The target was large ribosomal subunit protein uL30: MHALVQLRGEVNMHTDIQDTLEMLNIHHVNHCTLVPETDAYRGMVAKVNDFVAFGEPSQETLETVLATRAEPLEGDADVDDEWVAEHTDYDDISGLAFALLSEETTLREQGLSPTLRLHPPRGGHDGVKHPVKEGGQLGKHDTEGIDDLLEAMR

The starting design was an 88-residue minibinder: HYEEIIKELESLKEIFESGNYDEEDLEKLKNALKYIVNDEDLREFMSRSPELEFILDPLEYMISKGMKERHVDILIDVLKVIIKAMNQ

Backbone model:
């Protein structure tokens, strides 16, 4: 399970990239989605690679993101351990985060919005217009890299 | 009684993989997929495949916006998931 975040804006974005971001439930810069590691999703991620950061987050980081940014699919209740216990198949955010990382469930399946609306990165970007190998933040990160980004965007 | 649809999807997948497809092939795919997502019994049967839940949002997007040549690489991957779900 990868977290995928749009960092680069839509200026001069081709229609096929815009379509692919919409298919991924990403509608604006700083939106995040959780994507499975399937062939269909690898193809979609490859298309948007120059506009996003992605990687496998740690359980602790995903718990932090869910606690701060998860939203119900319908309504505007705060998502906390009590909400999760009442409305999902899991007892708390920790159990939900484990199941999401294991690809046992999805946010939508559990009644949550598949789009996580994140805060802009605190401290700014290290270079949202360049890939990680060139000192920027676009493309694939290791777990430490995506964790640092998501923590800055919580 | 879903064997004919499975054979049609497999044939379309091969046509798209070959690169020798036209707008009629895209329309055939669109109609087949609309039939599949609207058939409650088939959809319940396919839900036993955990991969199906992950591709429903992309699938619905492409059905609603129209299937276009730029979508063909994604459509091939989606077809693999659907064919697998129908054959389980």

The site on the target included the helical residues Asp16, Asp19, Glu22, Met23, Asp39, Ala40, Tyr41, Met44, Lys47 and Arg108, together with loop residues such as Asn25, Pro36, Thr38 and Glu103 to Thr106. The binder faced it with its fourth and fifth helices. All structures and outcomes described here were computed, and none was measured. Each design was compared with the parent sequence, the best obtained up to that point. Replacements were always in the binder, and their contact partners belong to the target.

The first design changed proline 58 to methionine and aspartate 77 to tyrosine. Pro58, in helix 4, had packed against Met23 and Met44, and Asp77, in helix 5, against Ala40. The design ranked lower than the parent sequence and could not be placed reliably on the target. Either larger side chain may have crowded the interface.

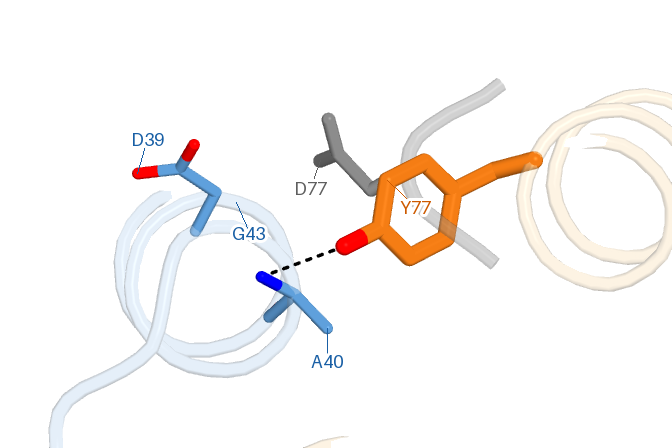
Aspartate 77 to tyrosine near target Asp39, Ala40 and Gly43, with the old side chain in gray, the new in orange and target residues in blue. Dashes in these pictures mark polar contacts in a single prediction; the text follows the consensus of the predictions, so the two can differ.

Next came phenylalanine 54 to alanine, aspartate 57 to serine and methionine 62 to leucine, all in helix 4. Phe54 had lain against Met1, Pro36, Glu103 and Thr106, with a backbone hydrogen bond to Tyr41. Asp57 had hydrogen-bonded to Asn25 and formed a salt bridge with Arg108, while Met62 touched Met23. The combination was expected to reduce affinity, and its binding position was uncertain. Losing the ring or the charge could explain this.

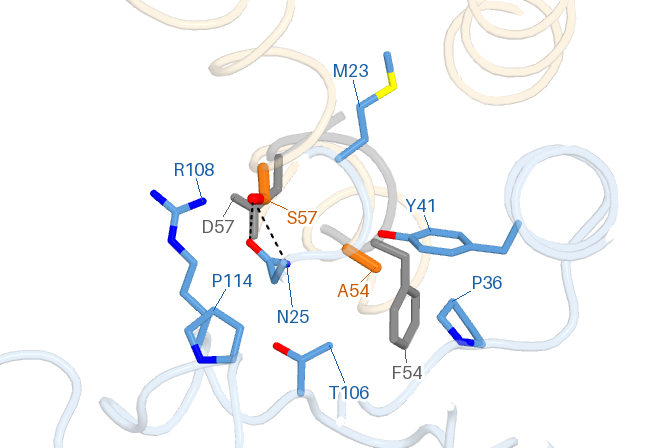
Phenylalanine 54 to alanine and aspartate 57 to serine, with target Asn25, Pro36, Tyr41 and Arg108.

Another design in helix 4 combined glutamate 53 to methionine, phenylalanine 54 to histidine and serine 64 to arginine. Glu53 had grazed Glu109, Phe54 occupied the Pro36 patch, and Ser64 had no lasting partner. It ranked higher and became the parent sequence. Met53 packed against Thr105, Thr106 and Glu109, His54 kept the phenylalanine's contacts except Met1, and Arg64 remained free. Exchanging a carboxylate for a neutral side chain beside an acidic loop plausibly helped, although no replacement was isolated.

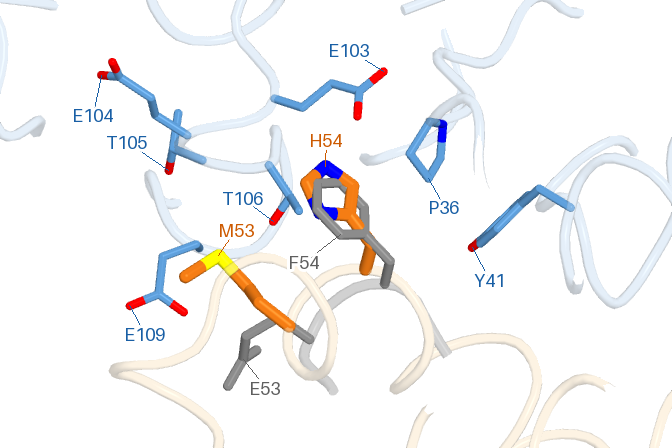
Phenylalanine 54 to histidine and glutamate 53 to methionine, with target Pro36, Tyr41, Thr105, Thr106 and Glu109.

Aspartate 57 to asparagine was then paired with tyrosine 61 to lysine. Asp57 had engaged Asn25 and Arg108, while Tyr61, a turn along the helix, hydrogen-bonded to Asp19 and packed against Asp19, Glu22 and Met23. The pair ranked far lower, with no dependable model of the complex. Asparagine cannot form a salt bridge, and lysine lacks the ring's broad packing surface, so both may have contributed.

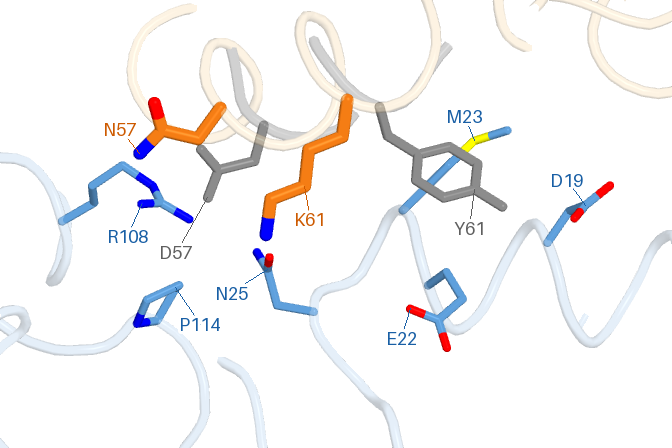
Tyrosine 61 to lysine and aspartate 57 to asparagine, overlaid on the parent pose beside target Asp19, Met23, Asn25 and Arg108.

The following design carried serine 47 to lysine, proline 50 to arginine and glutamate 60 to lysine. Ser47, in helix 3, had brushed Glu109, the loop residue Pro50 had brushed Glu103 and Glu104, and Glu60 had no regular contact. Affinity was expected to fall. Arg50 packed against Glu104, but neither lysine found a partner. Binder His54 gained a hydrogen bond to the Glu103 backbone and Arg70 reached Thr15, while Asp77 left Asp39. These shifts did not clearly explain the result.

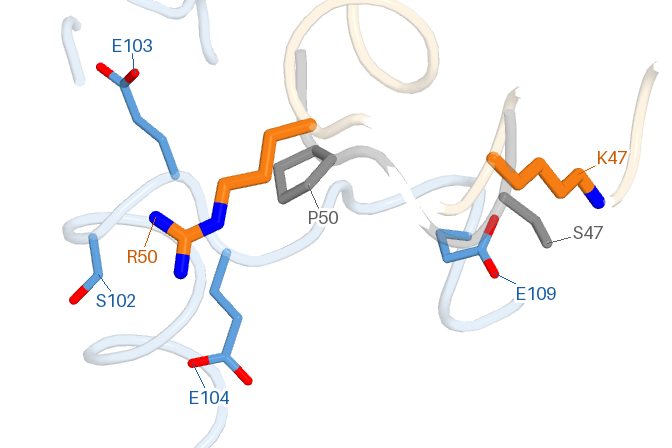
Proline 50 to arginine and serine 47 to lysine, with target Ser102, Glu103, Glu104 and Glu109.

Arginine 70 to lysine was tested alone. In helix 5, Arg70 had packed against Asp16 and formed a salt bridge with Asp19. This replacement ranked lower. Lys70 kept both interactions and made a backbone hydrogen bond to target Lys47, while binder His71 lost its hydrogen bond to Asp19. With the charge preserved, the contacts offered no firm explanation.

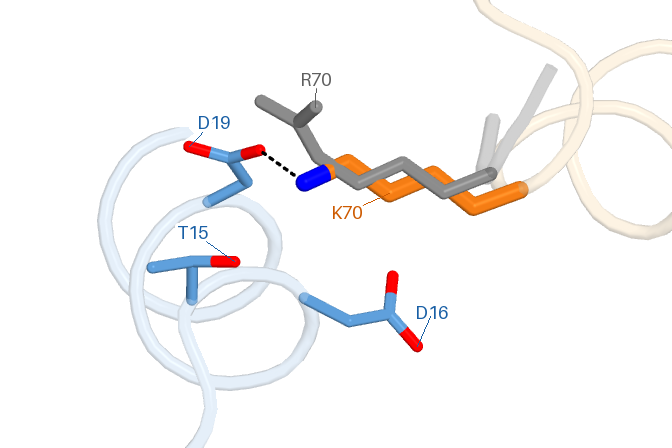
Arginine 70 to lysine, with target Thr15, Asp16 and Asp19.

Histidine 54 to arginine and tyrosine 61 to arginine followed. His54 had rested against Pro36, Glu103 and Thr106, and Tyr61 against Asp19, Glu22 and Met23. A large reduction in affinity was expected, and no convincing pose emerged. Despite the nearby acids, flexible cations probably could not reproduce the packing of one or both rings.

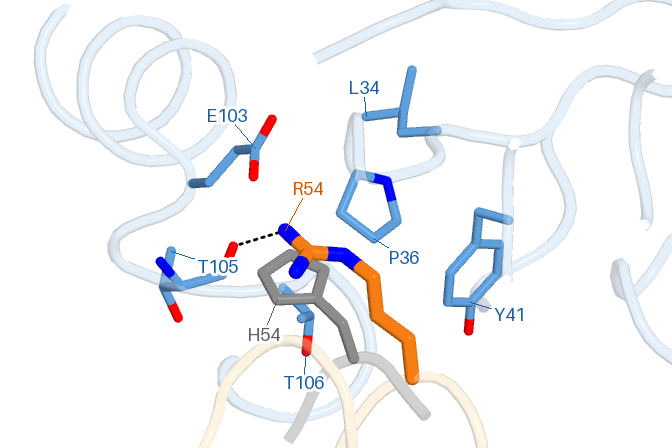
Histidine 54 to arginine, with target Pro36, Tyr41, Glu103 and Thr106.

Serine 47 to lysine returned, now with valine 81 to methionine. Ser47 had only skimmed Glu109, and Val81, in helix 5, Ala40. Ranking higher, this design became the parent sequence. Binder Lys47 still made only marginal contact, whereas Met81 packed against Thr38. The longer nonpolar side chain, extending the interface at its edge, was the likelier contributor.

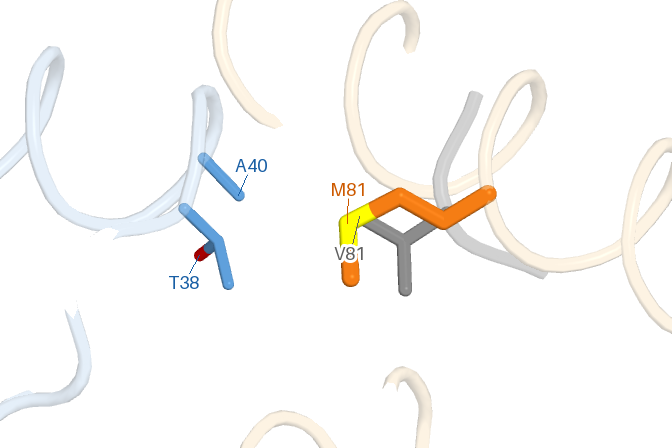
Valine 81 to methionine, with target Thr38 and Ala40.

Proline 58 to tyrosine was combined with arginine 70 to lysine. Pro58 had nestled among Met23, Tyr41 and Met44, while Arg70 contacted Asp16, Asp19 and target Lys47. The design ranked far lower and lacked a trustworthy pose. Lys70 alone had been unfavorable but left the complex well defined, suggesting that tyrosine was too bulky for the space around proline.

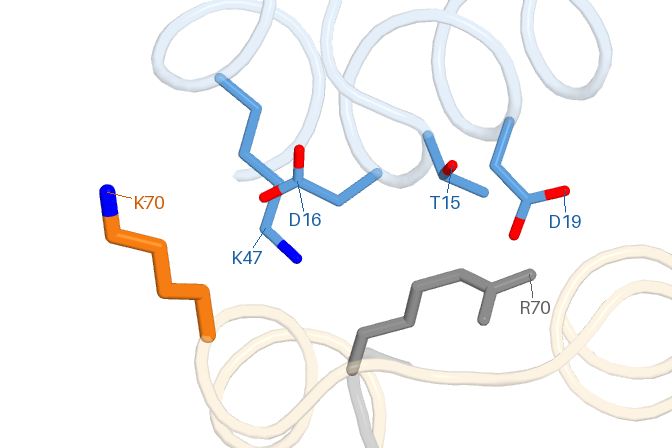
Arginine 70 to lysine, overlaid on the parent pose beside target Asp16, Asp19 and Lys47.

The next replacements were aspartate 57 to glutamate and methionine 62 to glutamate. Asp57 had linked Asn25 and Arg108, and Met62 had lain against Met23. Together they were expected to reduce affinity sharply, and the binder's placement was unresolved. The extra methylene at 57 may have misaligned the carboxylate, or the charge at 62 may have been costly beside a nonpolar partner.

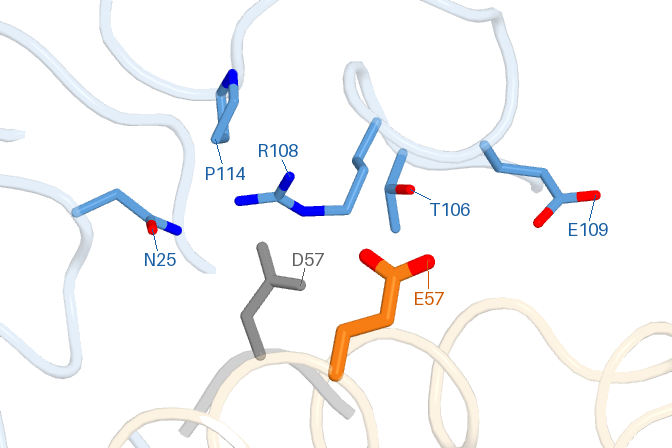
Aspartate 57 to glutamate, overlaid on the parent pose beside target Asn25, Thr106 and Arg108.

Aspartate 77 to threonine altered a residue that packed against Asp39 and Ala40. It ranked lower, although Thr77 retained both contacts and removed a negative charge near Asp39. The interface did not account for this, but the poor fit of β-branched residues in helices may have mattered.

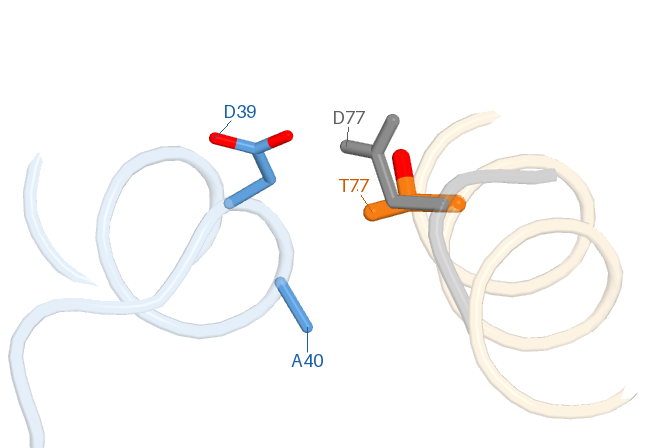
Aspartate 77 to threonine, with target Asp39 and Ala40.

Arginine 70 to serine shortened the residue that had packed against Asp16 and paired with Asp19. It was expected to enhance affinity and was carried forward. Ser70 hydrogen-bonded to Asp16 and kept the backbone bond to target Lys47, while binder Lys68 took over the salt bridge with Asp19. A small residue may have made room for Lys68, which lysine at 70 would not have done. His71 again lost its bond to Asp19, so that loss alone was unlikely to explain the lysine result.

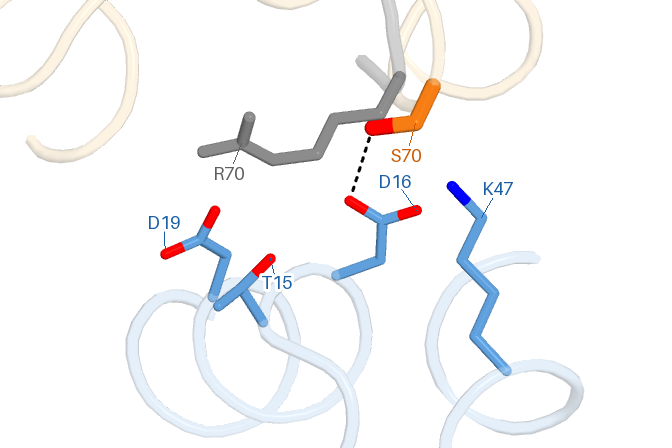
Arginine 70 to serine, with target Asp16, Asp19 and Lys47.

Proline 50 to arginine was revisited alongside histidine 71 to glutamine. Pro50 had grazed Glu103, and His71, in helix 5, had packed against Met23. The design ranked higher and became the parent sequence. Arg50 hydrogen-bonded to the Ser102 backbone, Gln71 only brushed Asp19, Met23 and target Lys47, and binder Ile74 gained contact with Met23. Either the new bond or the repacking could have helped, and Arg50 had earlier appeared in a lower-ranked combination.

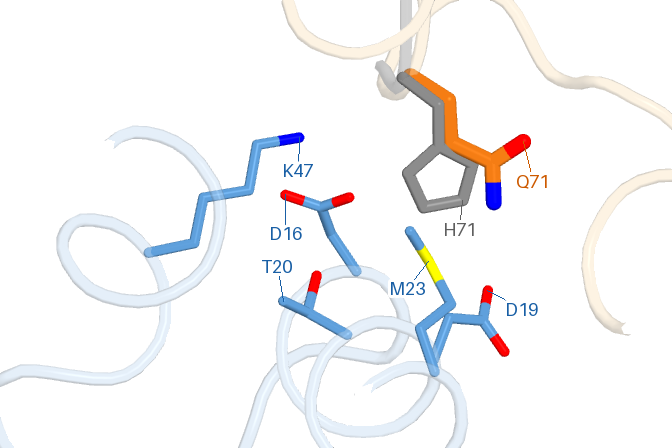
Histidine 71 to glutamine, with target Asp19, Met23 and Lys47.

Tyrosine 61 to phenylalanine was joined by methionine 81 to valine. Tyr61 had hydrogen-bonded to Asp19, and Met81 had packed against Thr38. The expected reduction in affinity was large. Phe61 kept the ring's packing without the hydrogen bond, and Val81 did not reach the target. Binder Arg50 gained a bond to the Glu103 backbone and Gln71 settled against Met23, but Pro58 and Ile74 left Met23, and Met53 left Glu104. Losing contacts at separate points probably loosened the fit.

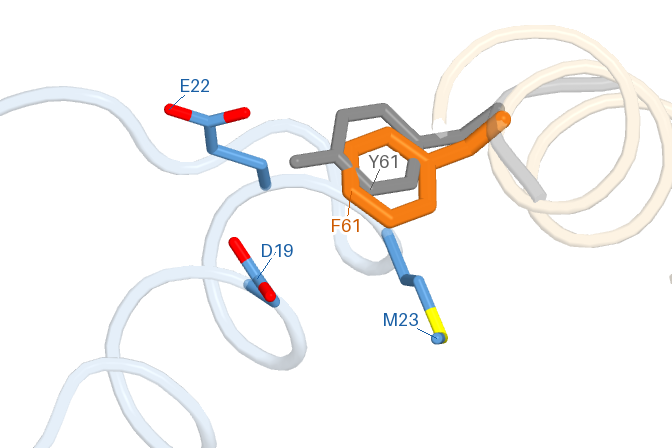
Tyrosine 61 to phenylalanine, with target Asp19, Glu22 and Met23.

Tyrosine 2 to asparagine accompanied isoleucine 55 to leucine. Tyr2, in a loop, had no persistent contact, and Ile55, in helix 4, just reached Tyr41. This pair ranked higher and was retained. Asn2 stayed clear of the target, while Leu55 packed against Tyr41. Leucine's branching farther from the backbone plausibly suited both the helix and the aromatic partner, though an indirect effect of Asn2 was not excluded.

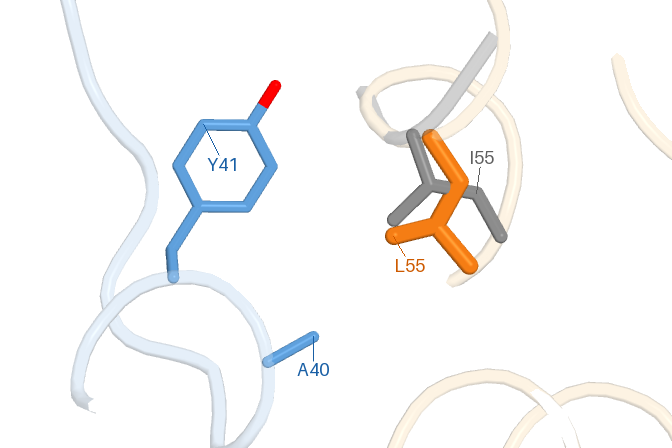
Isoleucine 55 to leucine, with target Ala40 and Tyr41.

Tyrosine 61 to phenylalanine was then tried with isoleucine 63 to valine. Tyr61 still bonded to Asp19, whereas Ile63, also in helix 4, had no stable partner. The design ranked lower. Phe61 again packed without the hydrogen bond, Val63 made no steady contact, and binder Pro58 lost Tyr41. Both phenylalanine designs thus pointed to a role for the hydroxyl, although neither isolated it.

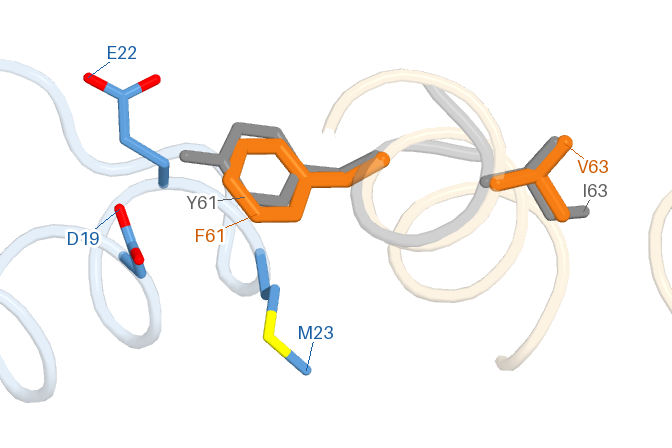
Tyrosine 61 to phenylalanine and isoleucine 63 to valine, with target Asp19, Glu22 and Met23.

The best design overall was the one that introduced Asn2 and Leu55: HNEEIIKELESLKEIFESGNYDEEDLEKLKNALKYIVNDEDLREFMKRSRELMHLLDPLEYMIRKGMKESQVDILIDVLKMIIKAMNQ

It also carried Lys47, Arg50, Met53, His54, Arg64, Ser70, Gln71 and Met81. It ranked far higher than the starting design, and its interface was predicted with confidence.

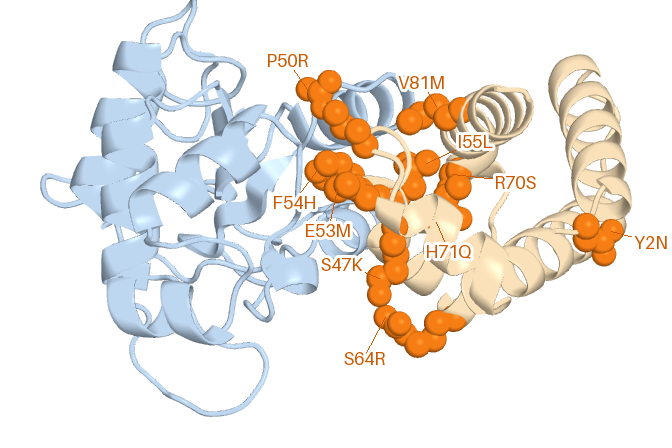
The final complex, with the target in pale blue, the binder in pale orange and side chains that differ from the start as orange spheres.

The predictions favored an interface centered on binder helix 4: a ring at 54 against Pro36 and Thr106, aspartate at 57 for Asn25 and Arg108, compact proline at 58 against Met23, Tyr41 and Met44, and tyrosine at 61 bonding to Asp19. Nonpolar binder residues Met53, Leu55, Met62, Ile74 and Met81 extended the packing. At the edges, the preferred designs had a small polar residue at 70, Lys68 paired with target Asp19, Arg50 reaching the Ser102 backbone, and aspartate at 77 despite the nearby target Asp39.

The predictions disfavored lysine at 70, threonine at 77, and combinations that enlarged 58, removed the rings at 54 or 61, dropped the hydroxyl at 61, altered Asp57 or charged 62. Because most replacements were made together, individual assignments remained tentative. Although the site was rich in acids, close packing and well-placed polar groups appeared to matter more than added positive charge.